Minibinder variants against a Vibrio DUF3316 domain-containing protein

Target, a DUF3316 domain-containing protein from Vibrio: MKKALVILTTMSLSAGAFAAVNTAEKETTIATDAYQSQQQAYDAGFKLVDQLNQLPAEKLAQELNIFDAQIATESLKVTDAEVKVEPFAPKEGQIQYRALVDVDYQYTMRGGQS

Starting minibinder: PPDYEGQPRSALRRALRRRQRQLALLREGLREAEAAGGRAEGLAREVRRKIRETLREYRRILRAYRRQQ

A model of the two together, with the target as the first chain:
Amino acid sequence: MKKALVILTTMSLSAGAFAAVNTAEKETTIATDAYQSQQQAYDAGFKLVDQLNQLPAEKLAQELNIFDAQIATESLKVTDAEVKVEPFAPKEGQIQYRALVDVDYQYTMRGGQS
Amino acid sequence: PPDYEGQPRSALRRALRRRQRQLALLREGLREAEAAGGRAEGLAREVRRKIRETLREYRRILRAYRRQQ
């Protein structure tokens, strides 16, 4: 009992410092489906950004392919996103567009590992 | 280390923002640890180390970003 109380109190003294040392910033890129116009691709990209910002942490982890047990999944959040649109041609004369969504995200490691 | 020299300006800009966010968290954590005094001195040292590492990475990214102007 007293040992557990001391541990909890010590962790509380500098919770922000502990969290800061164990927080990671990461990046990934997600491509949308193809569209016939740049505007449709941008719209899809920003819809994806909105979806990622609204997902609960467990669903967000699935969308970002995060399966590391050492990550405190409940801490996972999107911190920035940027939408770019690229043209491509699957066949001659068929120009299509896709959005590339660059996603920055943040999480804290369980148990204070850095 | 990541090859920042080959990345586009938009990727470097986002990388700079990531380091700025990391530094903001670390600086706030340092203030908290220093206010806690001697009980948190080991943690304060680790936060200062992380700040130095993050600043070094920030400067690498900034250097690459400036070369593309």

All structures and effects described here were computed predictions, and none was confirmed by experiment.

R17H/R18E/L25N/G29W sharply decreased predicted affinity relative to the starting design, which remained the template. Binder Arg17 and Arg18, on helix 1, had formed salt bridges with target Asp80 and Asp104, while Leu25 and Gly29 lay near the target's helical stretch. The variant could not be placed confidently. Reversing a charge beside acidic residues and replacing glycine with a bulky ring were both plausible causes.

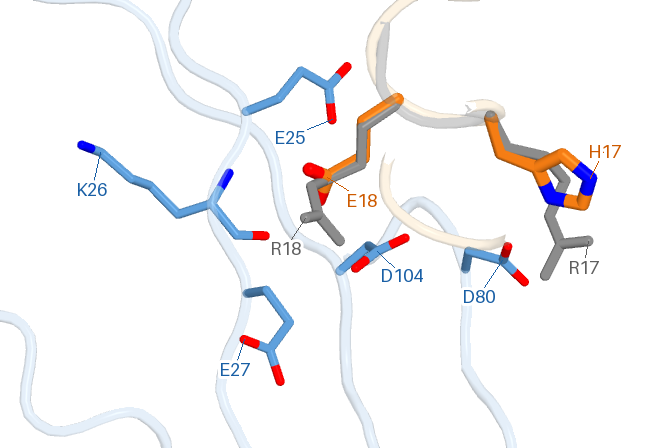
R18E and R17H laid onto the template pose near target Glu25, Glu27, Asp80 and Asp104, with old side chains gray, new ones orange and target residues blue. Throughout, dashed lines are the polar contacts of just the one model drawn; the text goes by what most predictions agree on, which may be fewer bonds.

A36I left predicted affinity essentially unchanged and was not kept. Binder Ala36, on helix 1, had only grazed target Leu13 and Ser14. Isoleucine rested against Ser14, but a small polar residue probably offered it little hydrophobic surface to bury.

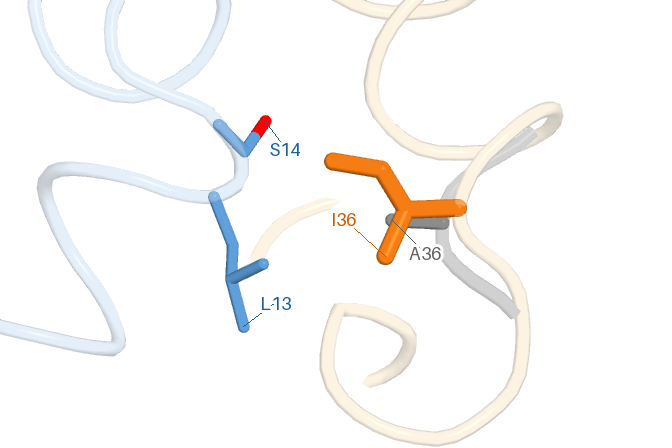
A36I beside target Leu13 and Ser14.

L25I/V47A was predicted to stabilize the complex and became the template. Binder Ile25 packed against target Ala20 and Thr23, which leucine had merely brushed. On helix 2, Ala47 gave up most of valine's contact with target Ala17 and Val21, while binder Lys50 gained a hydrogen bond to the Val21 backbone and Glu32 settled against target Gly16. The helices may have seated more closely, although neither mutation was tested alone.

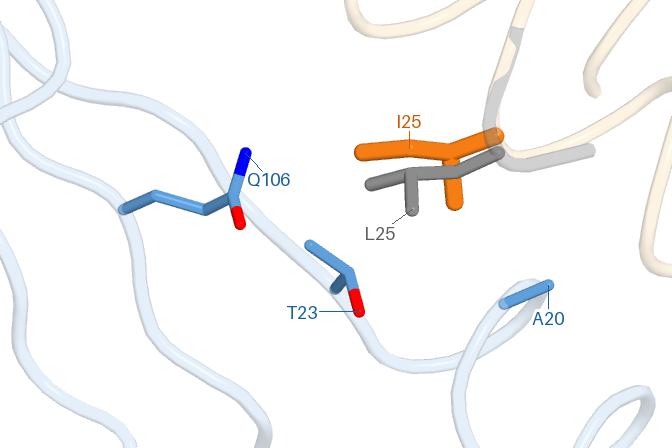
L25I with target Ala20, Thr23 and Gln106.

R14Q/A47F was far inferior by the score. Binder Arg14, on helix 1, had paired with target Glu82 and Asp102. The binder adopted a different pose, with Gln14 against target Phe46, Ala81 and Glu82 and hydrogen-bonded to the backbone of Ala81 and Val83. Binder Phe47 met target Leu13 instead of Val21. Either the lost charge or the added bulk could have displaced it.

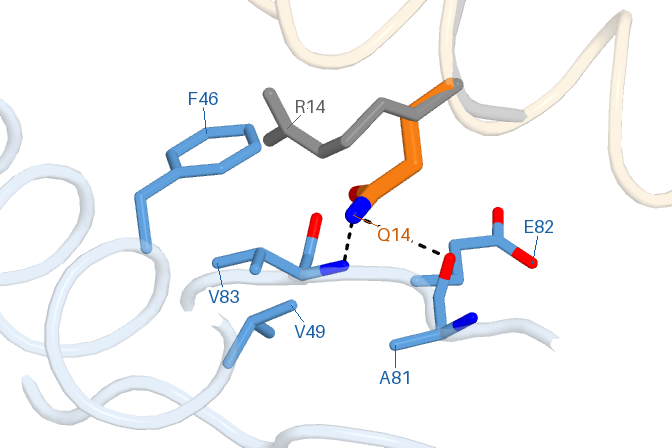
R14Q near target Phe46, Ala81, Glu82 and Val83, with the old binder laid onto the new pose.

With G29A, predicted affinity decreased. Binder Gly29 had sat just off target Gly16, Ala17 and Ala20, and the new methyl group pressed on Ala17. Binder Glu32 lost its packing on Gly16, Arg21 lost target Thr79, and Arg14 traded its salt bridge from target Asp102 to Asp80. Alanine normally favors a helix, so the cost suggested that this spot had no room for a side chain.

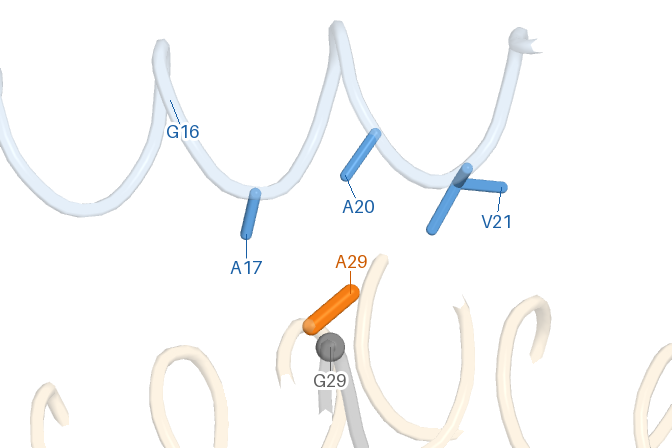
G29A facing target Gly16, Ala17, Ala20 and Val21.

S10K/G29R was predicted to destabilize the complex severely. Binder Ser10, early in helix 1, had been only marginally in contact with target Glu82, and the variant yielded no reliable pose. Since even alanine had been unfavorable at binder position 29, crowding by arginine was the likelier explanation, though Lys10 may have contributed.

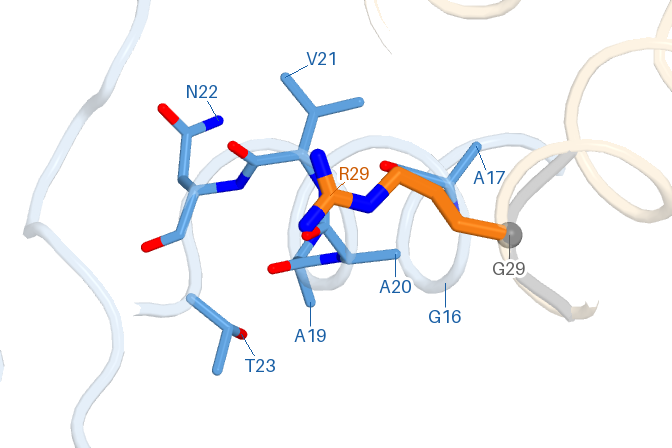
G29R laid onto the template pose near target Gly16, Ala17, Ala20 and Val21.

R18W/E46N also brought a large decrease in predicted affinity. Binder Arg18 had lain across target Glu25, Glu27 and Asp104, forming salt bridges with the latter two, and binder Glu46 on helix 2 had leaned on target Val21. No dependable placement emerged. Tryptophan could not replace the charge pairing, and asparagine offered a shorter chain for packing.

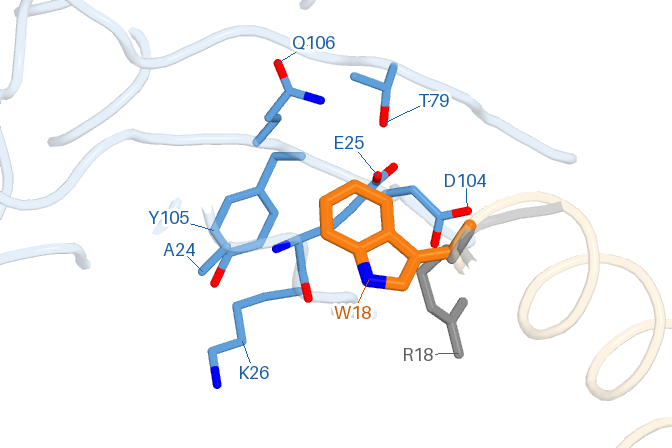
R18W laid onto the template pose near target Glu25, Thr79, Asp104 and Gln106.

S10N/R14H scored about level with the template and was not adopted. The pose changed: binder Asn10 had no consistent partner, and His14 packed and hydrogen-bonded with target Asp80 in place of arginine's salt bridges to Glu82 and Asp102. The tie therefore did not show that histidine could do arginine's job in the original arrangement.

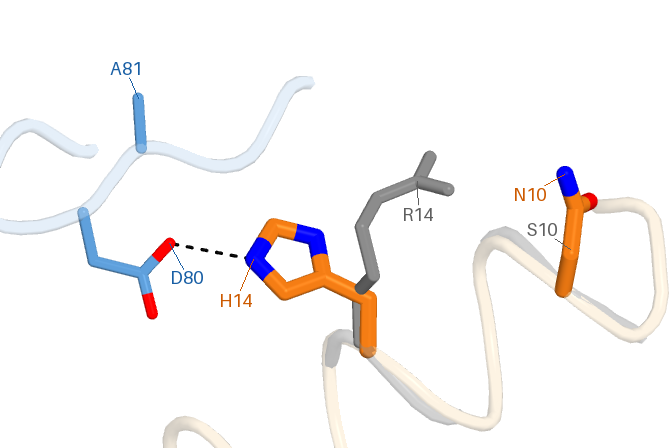
R14H and S10N with target Asp80 and Ala81, the old binder laid onto the new pose.

L26S/E32D was inferior by the score. On helix 1, binder Leu26 had skimmed target Ala20 and Val21, and Glu32 had rested on Gly16. In a different pose, Ser26 hydrogen-bonded to the backbone of target Leu13 and Asp32 touched Ala19. Both replacements were shorter and less helix-favoring, which may have made the original fit harder to hold.

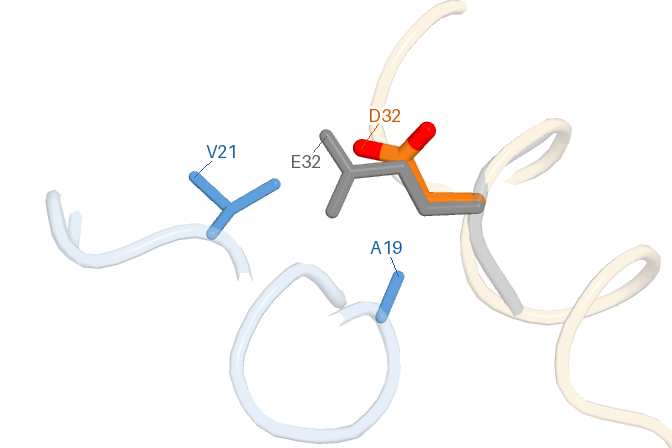
E32D near target Ala19 and Val21, with the old binder laid onto the new pose.

E32R made no appreciable difference to predicted affinity, so the template stood. Binder Arg32 kept glutamate's contact with target Gly16 and also reached Leu13. Tolerance of a charge reversal suggested that length mattered more than charge beside this uncharged surface.

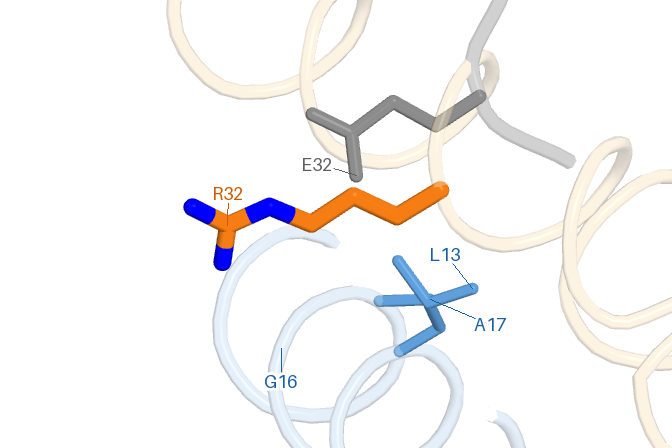
E32R beside target Leu13, Gly16 and Ala17.

For S10R/R21Y, predicted affinity fell steeply. Binder Arg21, on helix 1, had formed salt bridges with target Glu25 and Asp104 and packed on Thr79, whereas tyrosine hardly reached Glu25 or Thr79. Binder Arg10 gained a salt bridge to target Asp102 but lay against the like-charged Lys84. Both the lost pairing and the repulsion could have counted.

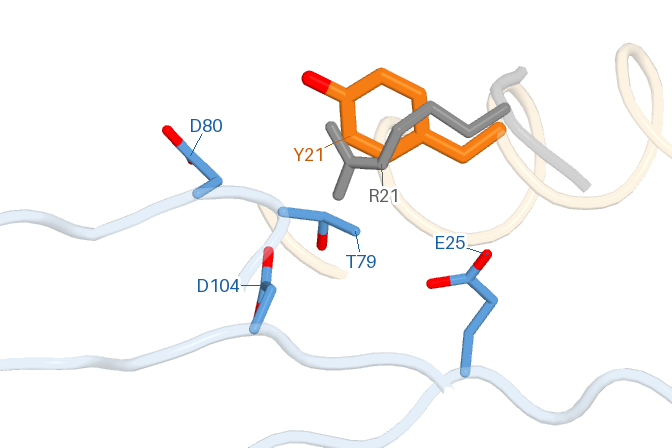
R21Y with target Glu25, Thr79, Asp80 and Asp104.

S10D/I25R/L43A/K50Q was predicted to be strongly destabilizing and gave no credible pose. Besides changing binder Ser10, it put a charge where Ile25 had packed on target Ala20 and Thr23. On helix 2 it truncated Leu43, which had covered target Ala17 and Phe18, and replaced Lys50, a partner of Val21. Losing so much nonpolar packing probably mattered, but individual effects could not be separated.

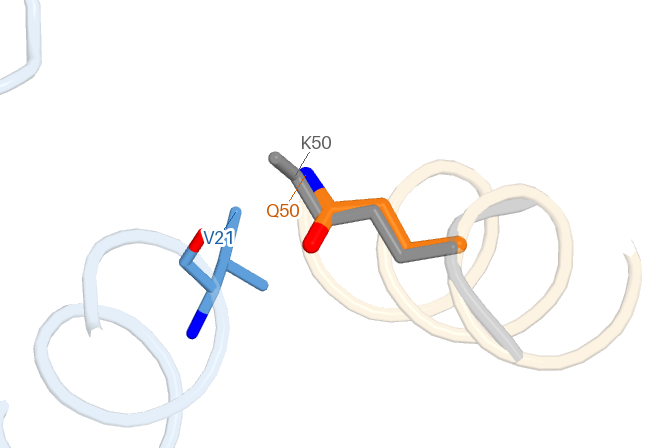
K50Q laid onto the template pose beside target Val21.

R14Y was predicted to have little effect on stability and was not retained. The binder again moved, with Tyr14 packing on target Phe46 and Val49 rather than pairing with Glu82 and Asp102. Hydrophobic contact in another pose apparently offset the lost salt bridges.

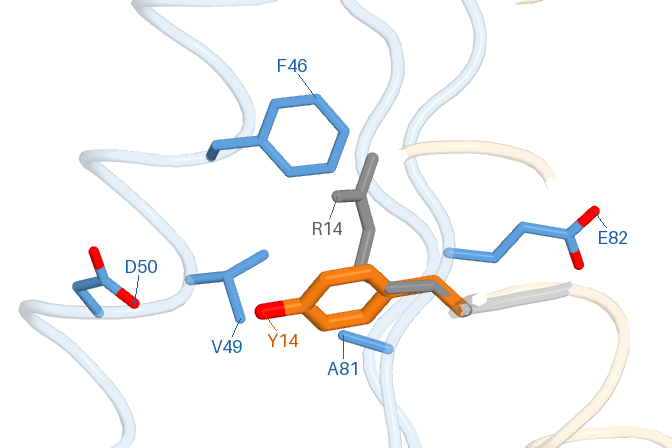
R14Y near target Phe46, Val49 and Glu82, with the old binder laid onto the new pose.

Q22M increased predicted affinity and became the template. Binder Gln22, midway along helix 1, had made no persistent contact in the preceding template. Methionine packed against target Thr23 and Glu25, and its flexible, nonpolar chain probably suited the carbon atoms of these strand residues without needing a hydrogen-bond partner.

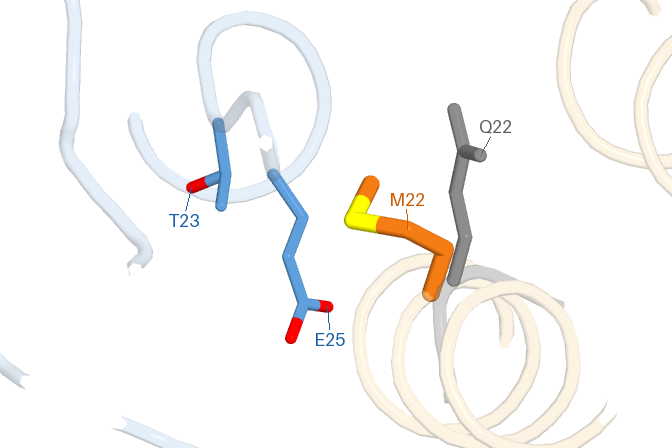
Q22M against target Thr23 and Glu25.

R18T/E46R proved markedly inferior by the score. Binder Thr18 still touched target Glu27 and Asp104 and hydrogen-bonded to Glu27, but arginine's two salt bridges were gone, and binder Arg14 also lost one to Glu27. Binder Arg46 kept the packing on target Val21 and added hydrogen bonds to Asn22 and the Gly112 backbone. This pattern pointed to the loss of Arg18, without isolating it.

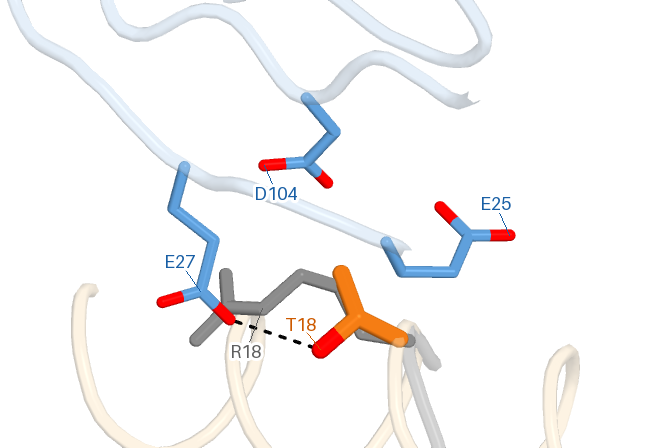
R18T with target Glu25, Glu27 and Asp104.

R14L/I25V/E32P/A40M greatly decreased predicted affinity. The pose shifted, and binder Leu14 contacted target Phe46 and Glu82, without arginine's salt bridges to Glu27, Asp102 and Asp104. Binder Val25 met target Ala15 and Phe18 instead of Ala20 and Thr23. Binder Pro32 lost glutamate's packing and backbone hydrogen bond at target Gly16 and may have distorted helix 1, while Met40, in the loop between the helices, found no partner.

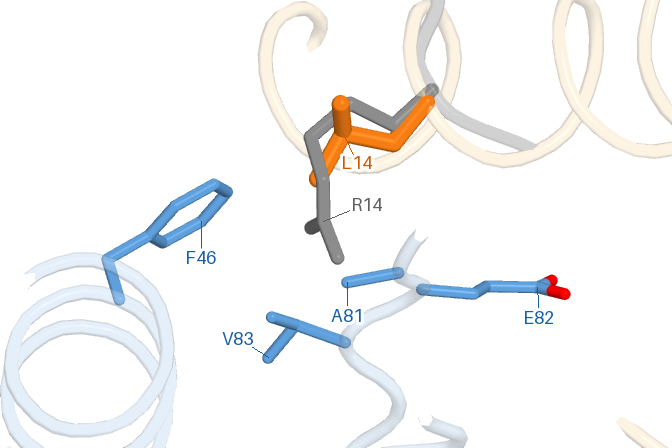
R14L near target Phe46, Ala81, Glu82 and Val83, with the old binder laid onto the new pose.

M22L/L26I/A36K/R39Y was predicted to destabilize the complex. Binder Leu22 kept target Thr23 but lost Glu25, Ile26 remained peripheral, and Tyr39 in the loop lost arginine's contact with target Thr10. Binder Lys36 gained packing on target Thr10, Leu13 and Ser14, apparently too little to compensate.

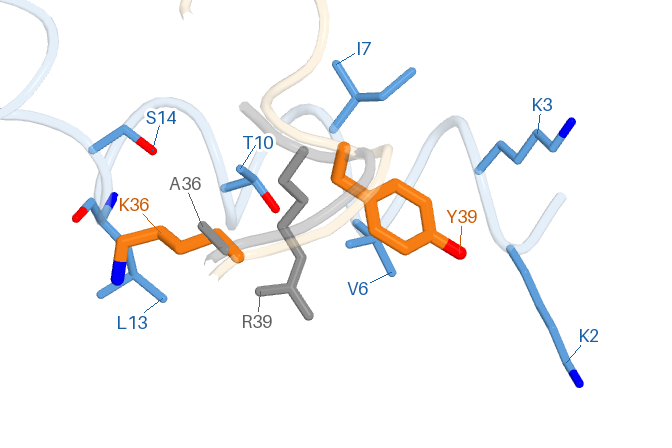
A36K and R39Y near target Thr10, Leu13 and Ser14, with the old binder laid onto the new pose.

Q7M lowered predicted affinity substantially. Binder Gln7, in the loop before helix 1, had no stable contact, and methionine only brushed target Glu27. Farther away, binder Arg21 and Ile25 lost their packing on target Thr79 and Thr23, while a few other contacts formed. The contacts did not readily explain so large an effect.

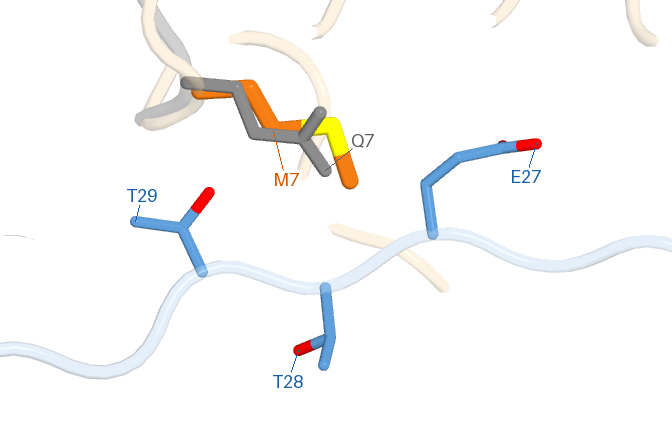
Q7M near target Glu27, Thr28 and Thr29, with the old binder laid onto the new pose.

G6A/Q7M/S10D/R19H was superior by the score and became the template. Of the four binder residues, only Asp10 made a steady contact, forming a salt bridge with target Lys84 despite lying near the like-charged Glu82 and Asp102. Binder Arg13 gained a salt bridge to target Glu82, and Arg14 exchanged those with Glu27 and Asp102 for ones with Asp80 and Glu82. Asp10 was a plausible source of the gain but was never tested alone, and why Met7 was now tolerated remained unclear.

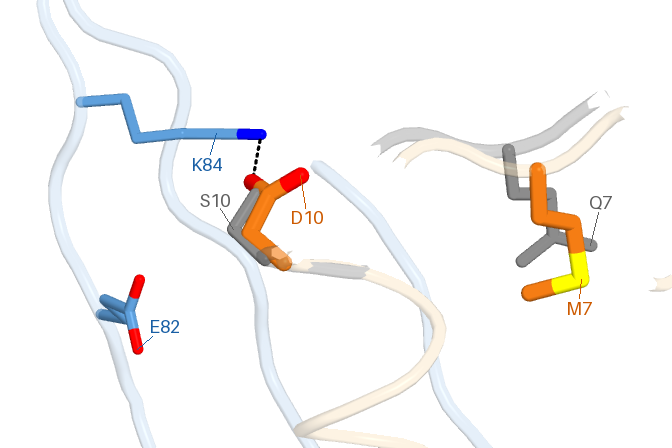
S10D and Q7M with target Glu82 and Lys84.

That design was the best overall, with a confidently modelled interface and far higher predicted affinity than the start. It carried G6A/Q7M/S10D/R19H/Q22M/L25I/V47A.

Final minibinder: PPDYEAMPRDALRRALRRHQRMLAILREGLREAEAAGGRAEGLAREARRKIRETLREYRRILRAYRRQQ

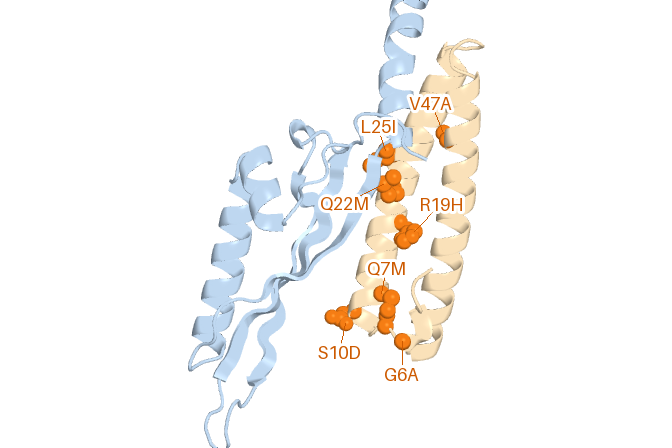
The final complex, with the target pale blue, the binder pale orange and side chains that differ from the start as orange spheres.

The predictions favored a binder that met the target's acidic strands (Glu25, Glu27, Asp80, Glu82, Asp102 and Asp104) with arginines on helix 1. Binder Arg18 and Arg21 appeared most important, although they were only replaced alongside other mutations. Arg14 seemed to set the pose, which moved with every substitution there, and Arg13 added a salt bridge. At binder position 10, aspartate could pair with target Lys84, whereas basic residues appeared only in much poorer variants.

Toward the target's helical stretch and the adjoining strand, the predictions favored close nonpolar packing: binder Met22 and Ile25 around target Ala20, Thr23 and Glu25, Leu43 over Ala17 and Phe18, and the long chains of Glu46 and Lys50 on Val21. Binder position 29 did best as glycine, position 47 was small in the best designs, and position 32 accepted a long side chain of either charge. The changes to avoid were bulk at position 29, loss of positive charge at 18 or 21 and, less certainly, polar residues at 25 or a short residue or proline at 32.